# Fitting a minibinder to a DUF4258 domain

A surface that mixes greasy side chains with acidic groups and exposed backbone poses a double problem: a binder must cover the nonpolar parts without stranding the polar ones. This site, built from strands, loops and a stretch of helix, belongs to a DUF4258 domain-containing protein from Fibrobacteraceae.

Target sequence: MNIRISDHAKQHMASCSITEQEVRDLFDEKIPVVKAYQSKEYEDCIEILAEISGKYCKIVYSYITNTVTTAFKLRKNQWLKLTK

Starting minibinder, 79 residues: GISIKEAFKVLDEVADEVLKKKDKKSKEKIVNFMRVILKVVLGKKGKKEGVDEKPNAMKKYISDKDFEELKKKVFERLN

All structures and effects on binding here came from computational prediction, not measurement.

The binder's second helix lay across target Ile46, Tyr61 and Tyr63, flanked by its first helix at target Glu29 and its third near target Glu43 and Ile64. Each variant carried substitutions in the binder and was compared with the parent sequence, the best design up to that point.

## 1. R35E, K47L and M58S

Binder Arg35 rested on target Met1, Lys47 grazed target Val34, and Met58 lay against target Tyr63. The variant was predicted to be severely damaging. No reliable complex emerged; reversing a charge and shrinking a nonpolar contact were both plausible causes.

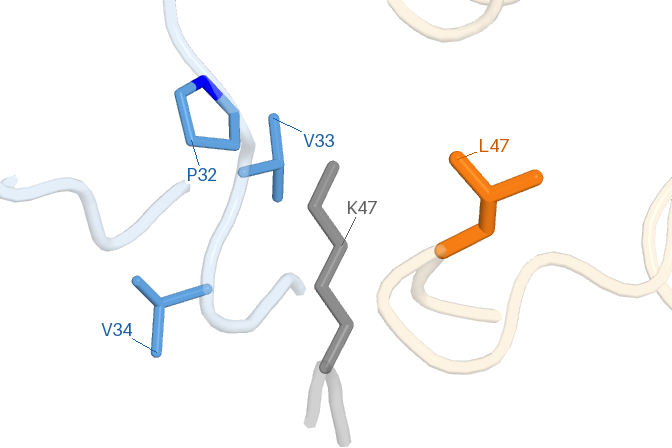
K47L near target Pro32, Val33 and Val34, overlaid on the parent's pose, with the old side chain gray, the new one orange and target residues blue. Dashes in these pictures mark polar contacts in a single prediction; a bond that most other predictions lack is treated as absent in the text.

## 2. K29E, F33I and Y61K

Binder Lys29 and Tyr61 both touched target Ile64, while Phe33 spanned target Ile46 and Tyr63. Together these substitutions were predicted to be highly damaging. The binder's placement became uncertain, perhaps because two aromatic rings had left a nonpolar patch.

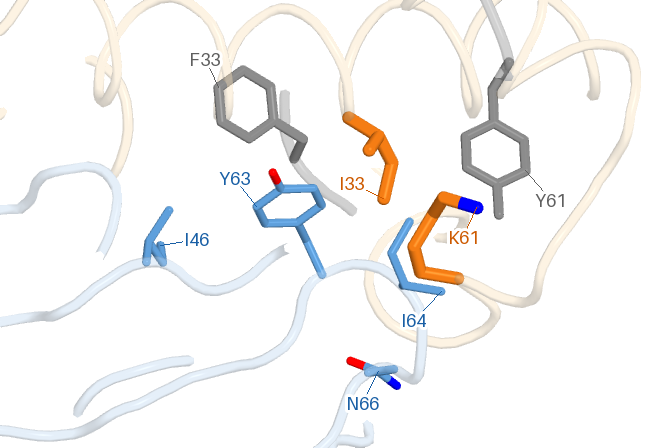
F33I and Y61K with target Ile46, Tyr63 and Ile64.

## 3. K29Q and K47I

These substitutions replaced the lysines that leaned on target Ile64 and brushed target Val34. The prediction was damaging, with no dependable pose. Losing positive charge near an acidic surface may have mattered.

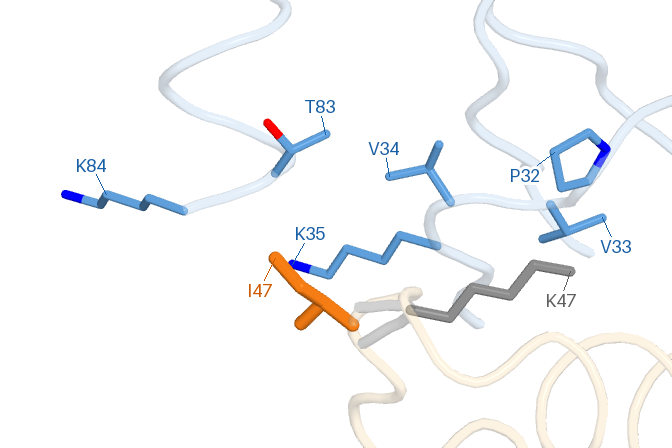
K47I overlaid on the parent's pose, near target Val33, Val34 and Lys35.

## 4. N32T, A57K and M58L

Binder Asn32 hydrogen-bonded to the backbone of target Tyr63, Ala57 sat against target Glu43 and Asp44, and Met58 touched that same tyrosine. This combination was predicted to be severely damaging, and its binding mode was unresolved. Threonine may have fallen short of the backbone, or lysine may have crowded alanine's niche.

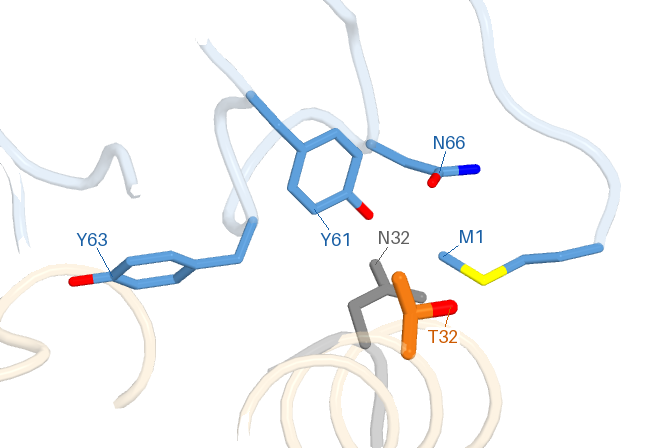
N32T with target Met1, Tyr61, Tyr63 and Asn66.

## 5. N32Y and K39R

Binder Asn32 held the backbone of target Tyr63, while Lys39 bonded to that of target Leu26, Asp28 and Ile31. The pair was predicted to be strongly damaging. No credible pose remained. Arginine retains lysine's charge, so the bulky tyrosine was the likelier cause.

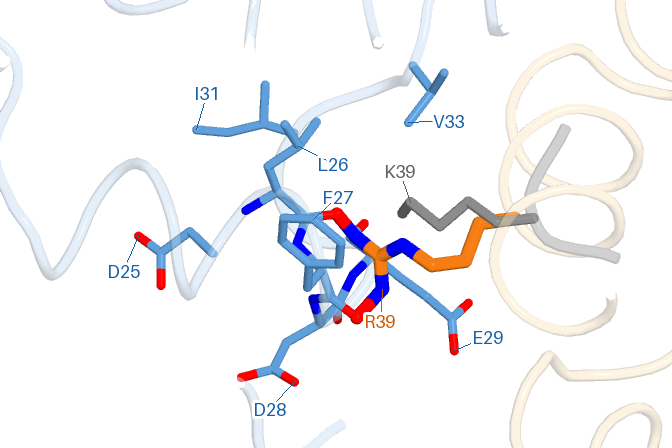
K39R with target Leu26, Asp28, Ile31 and Val33.

## 6. V31K

Binder Val31, in the second helix, had no consistent target contact. Lysine there was predicted to be damaging. It made no steady contact either, although binder Lys39 traded its bond to target Asp28 for contact with target Phe27. The effect was presumably indirect.

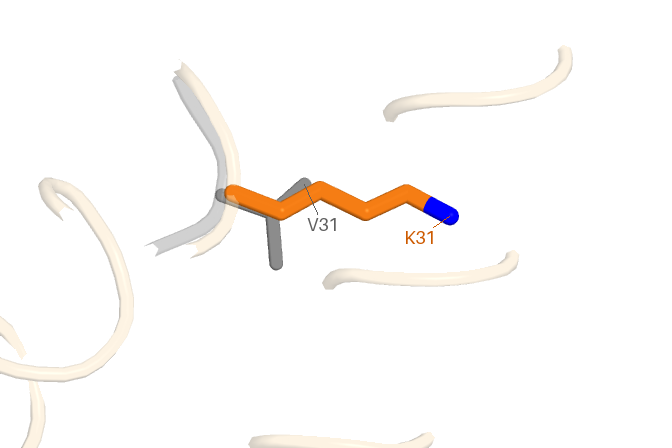
V31K, with no target residue close enough to draw.

## 7. K39M and K47M

Binder Lys39 donated hydrogen bonds to the target backbone and touched target Val33; Lys47 skimmed target Val34. The methionines were predicted to be tolerated, with essentially no change, and the parent sequence was retained. Met39 settled on target Phe27, while Met47 remained peripheral. Nonpolar contact may have compensated for the lost bonds.

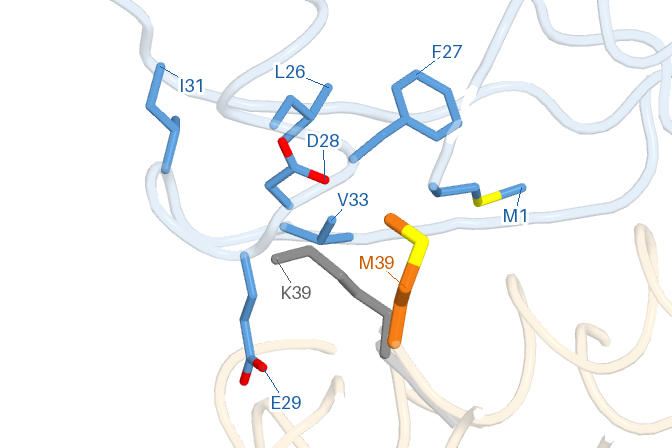
K39M with target Leu26, Phe27, Ile31 and Val33.

## 8. G43R

Binder Gly43, in the second helix, made no regular contact with the target. Arginine was predicted to be damaging in this parent sequence. The complex became uncertain, leaving no contacts to explain why.

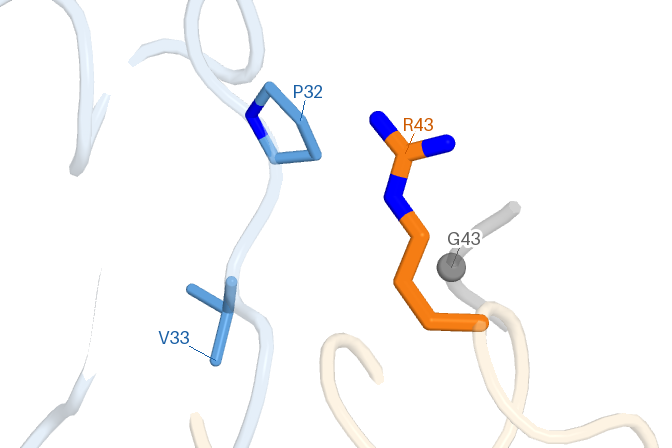
G43R with target Pro32 and Val33.

## 9. F8R, M34F and M58L

Binder Phe8 only grazed target Met1, Met34 lacked a steady partner, and Met58 lay on target Tyr63. This variant was predicted to be advantageous and became the parent sequence.

Arg8 formed a salt bridge with target Glu29, Leu58 preserved the tyrosine contact, and Phe34 stayed off the interface. The pose shifted, bringing binder Val36, Ile37 and Val40 onto target Ile48, Ile46 and Lys35, respectively. Both charge pairing and closer packing could have helped, but no substitution was isolated.

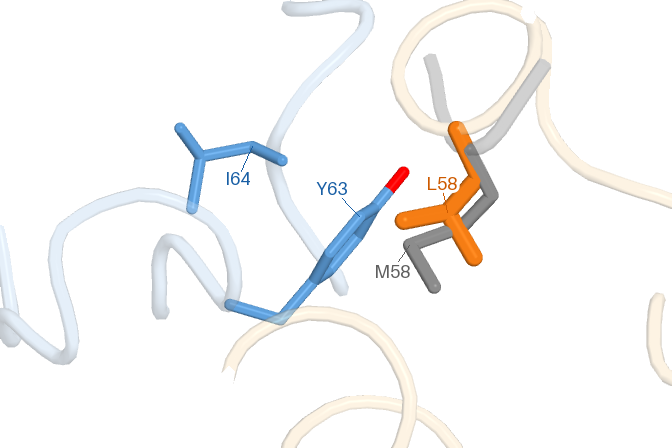
M58L with target Tyr63 and Ile64.

## 10. R8V, N32D and N56S

Binder Arg8 paired with target Glu29, Asn32 bonded to target Tyr63, and Asn56 brushed target Glu43. Replacing them was predicted to be very damaging, with no trustworthy pose. Valine cannot form a salt bridge, and aspartate lacks asparagine's hydrogen-bond donor; either loss might have been responsible.

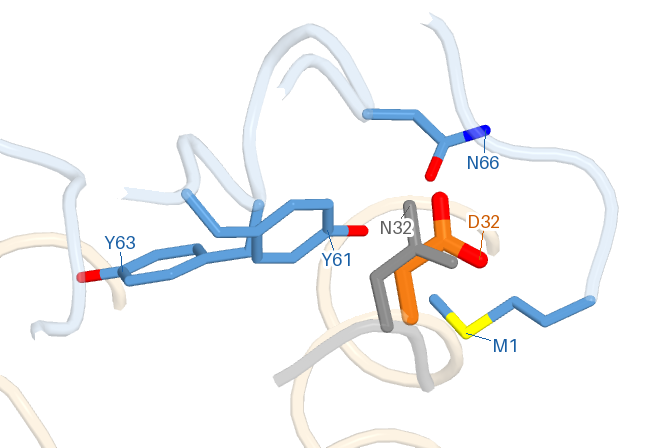
N32D with target Met1, Tyr61, Tyr63 and Asn66.

## 11. V36F and K47E

Binder Val36 nestled among target Ile46, Ile48 and Tyr61, while Lys47 now had no stable partner. The variant was predicted to be damaging. Phe36 reached target Met1 and Phe27, but both it and binder Ile37 lost target Ile46. The ring may have been too large, although Glu47, still without a partner, also reversed a charge.

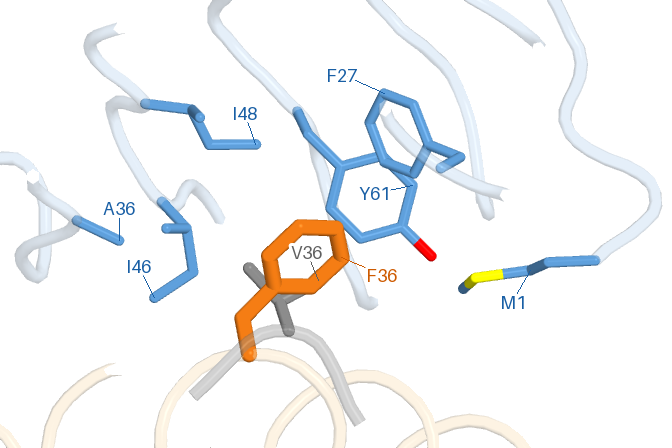
V36F with target Met1, Phe27, Ile46, Ile48 and Tyr61.

## 12. I37K and G43R

Binder Ile37 touched target Ile46, and Gly43 had no steady contact. The pair was predicted to be advantageous and was carried forward.

Lys37 kept the Ile46 contact and added a hydrogen bond to the backbone of target Ala36, probably using its hydrocarbon stem and charged tip for separate jobs. Arg43 lightly touched target Pro32 through Val34. Since G43R alone had been predicted to be damaging, either Lys37 or the shifted parent pose may have made the difference.

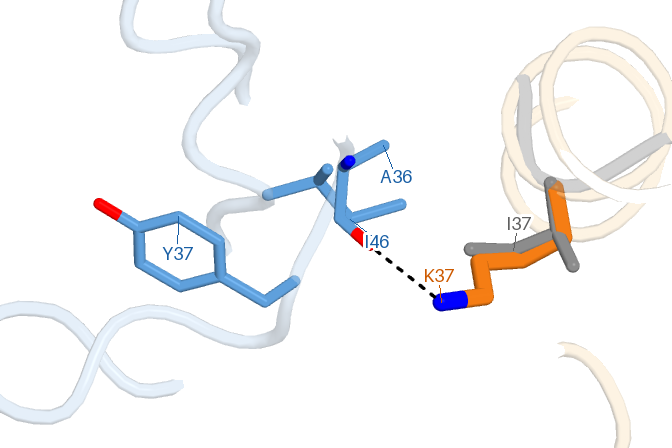
I37K with target Ala36, Tyr37 and Ile46.

## 13. N32Q, V36T and A57V

Binder Asn32 bonded to target Tyr63, Val36 lay on target Ile46, Ile48 and Tyr61, and Ala57 fitted against target Glu43, Asp44, Tyr63 and Ile64. Though modest chemically, these substitutions were predicted to be severely damaging. No convincing pose survived, suggesting little room for extra bulk or a buried hydroxyl.

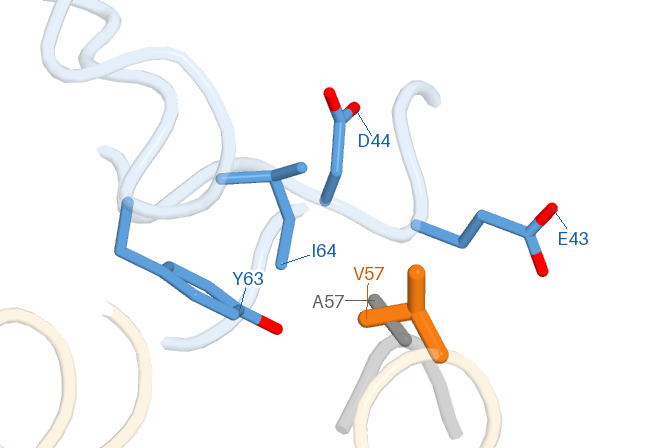
A57V with target Glu43, Asp44, Tyr63 and Ile64.

## 14. N32L and V36L

Binder Asn32 held target Tyr63, a helical turn from Val36 on the target's nonpolar patch. The leucines were predicted to be highly damaging. Leu32 moved onto target Met1, Phe27 and Tyr61, Leu36 met target Val33 and Ile48, and binder Phe33 lost target Tyr63. Binder Arg35 gained a salt bridge to target Glu29, apparently too little to offset the displaced central contacts.

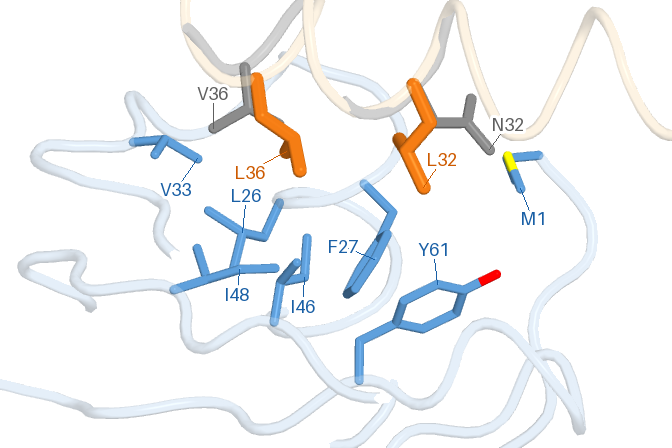
V36L and N32L with target Phe27, Val33, Ile48 and Tyr61, the old binder overlaid on the new pose.

## 15. F33L and R35M

Binder Phe33 covered target Ile46 and Tyr63, and Arg35 touched target Met1. The predicted effect was strongly damaging, with the binder no longer reliably placed. Leucine may have covered less surface than the ring, while methionine removed a charge near target Glu29.

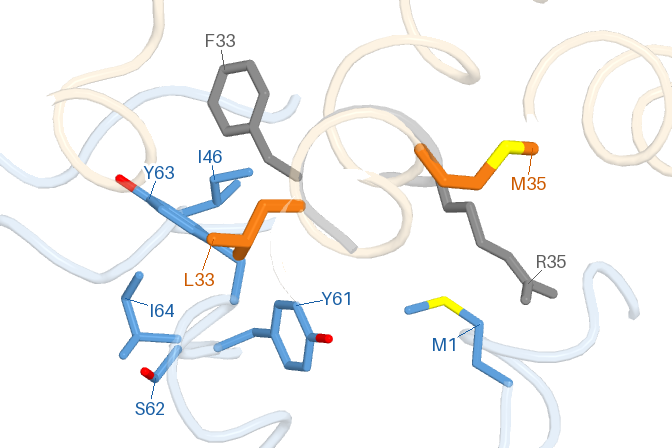
F33L and R35M overlaid on the parent's pose, with target Met1, Ile46 and Tyr63.

## 16. F33E, A57K and L58S

Binder Phe33, Ala57 and Leu58 all converged on target Tyr63. This variant was predicted to be severely damaging and gave no dependable complex. Polar replacements probably dismantled the nonpolar cradle around that ring.

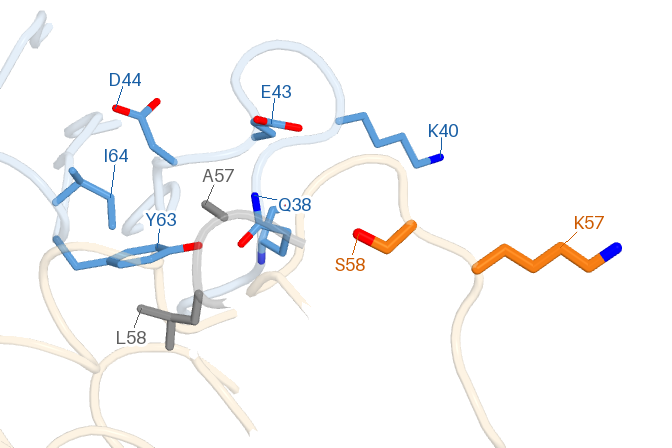
A57K and L58S overlaid on the parent's pose, with target Glu43, Asp44, Tyr63 and Ile64.

## 17. K39R

Binder Lys39 now bonded to the backbone of target Phe27, touched target Val33 and formed a salt bridge with target Glu29. Arginine was predicted to be advantageous and was kept.

Arg39 bonded to the backbone of target Leu26 and Ile31 and lay against target Glu29 and Val33, while binder Arg43 settled onto target Val34. The broad guanidinium group probably suited the spacing of these carbonyls. This also pointed toward N32Y in variant 5, although the parent sequence had changed since.

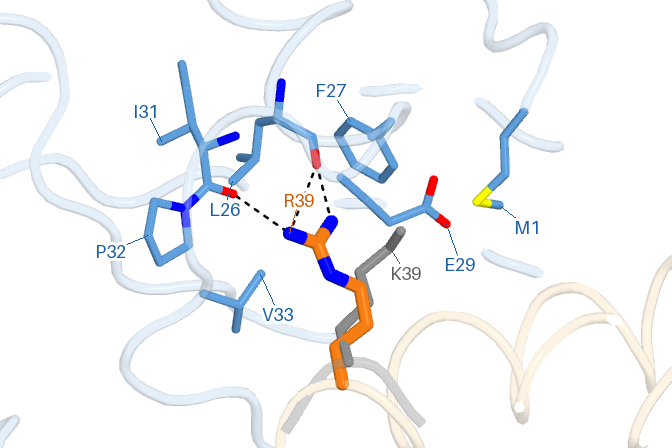
K39R with target Leu26, Glu29, Ile31 and Val33.

## What this target asks of a binder

The best design combined F8R, M34F, I37K, K39R, G43R and M58L. It was predicted to be far better than the start, with a confidently modelled interface.

Final sequence: GISIKEARKVLDEVADEVLKKKDKKSKEKIVNFFRVKLRVVLRKKGKKEGVDEKPNALKKYISDKDFEELKKKVFERLN

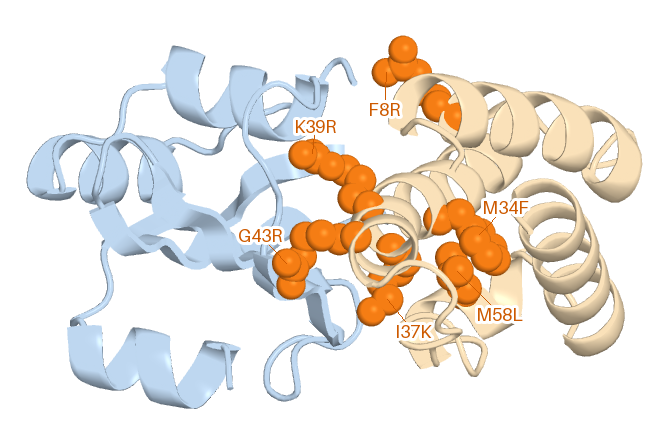
The final complex, with the target pale blue, the binder pale orange and side chains differing from the start as orange spheres.

The predictions favored a closely fitted core: aromatic binder Phe33 and compact Val36 over target Ile46, with small Ala57 and nonpolar Leu58 beside target Tyr63. Binder Asn32 supplied an amide to that tyrosine's backbone. Every variant altering position 32, 33, 36 or 57 was predicted to be damaging, though none changed one of them alone.

Around this core, the predictions favored long, positive side chains. Binder Arg8 and Arg35 paired with target Glu29, while Lys37, Arg39 and Arg43 bonded to exposed target backbone. Only Arg39 showed its predicted benefit in isolation, and Arg43 depended on context.

The predictions argued against enlarging the small core residues, making the nonpolar ones polar, or introducing acidic side chains. Positive charge appeared most useful where it had a specific partner on the target to reach.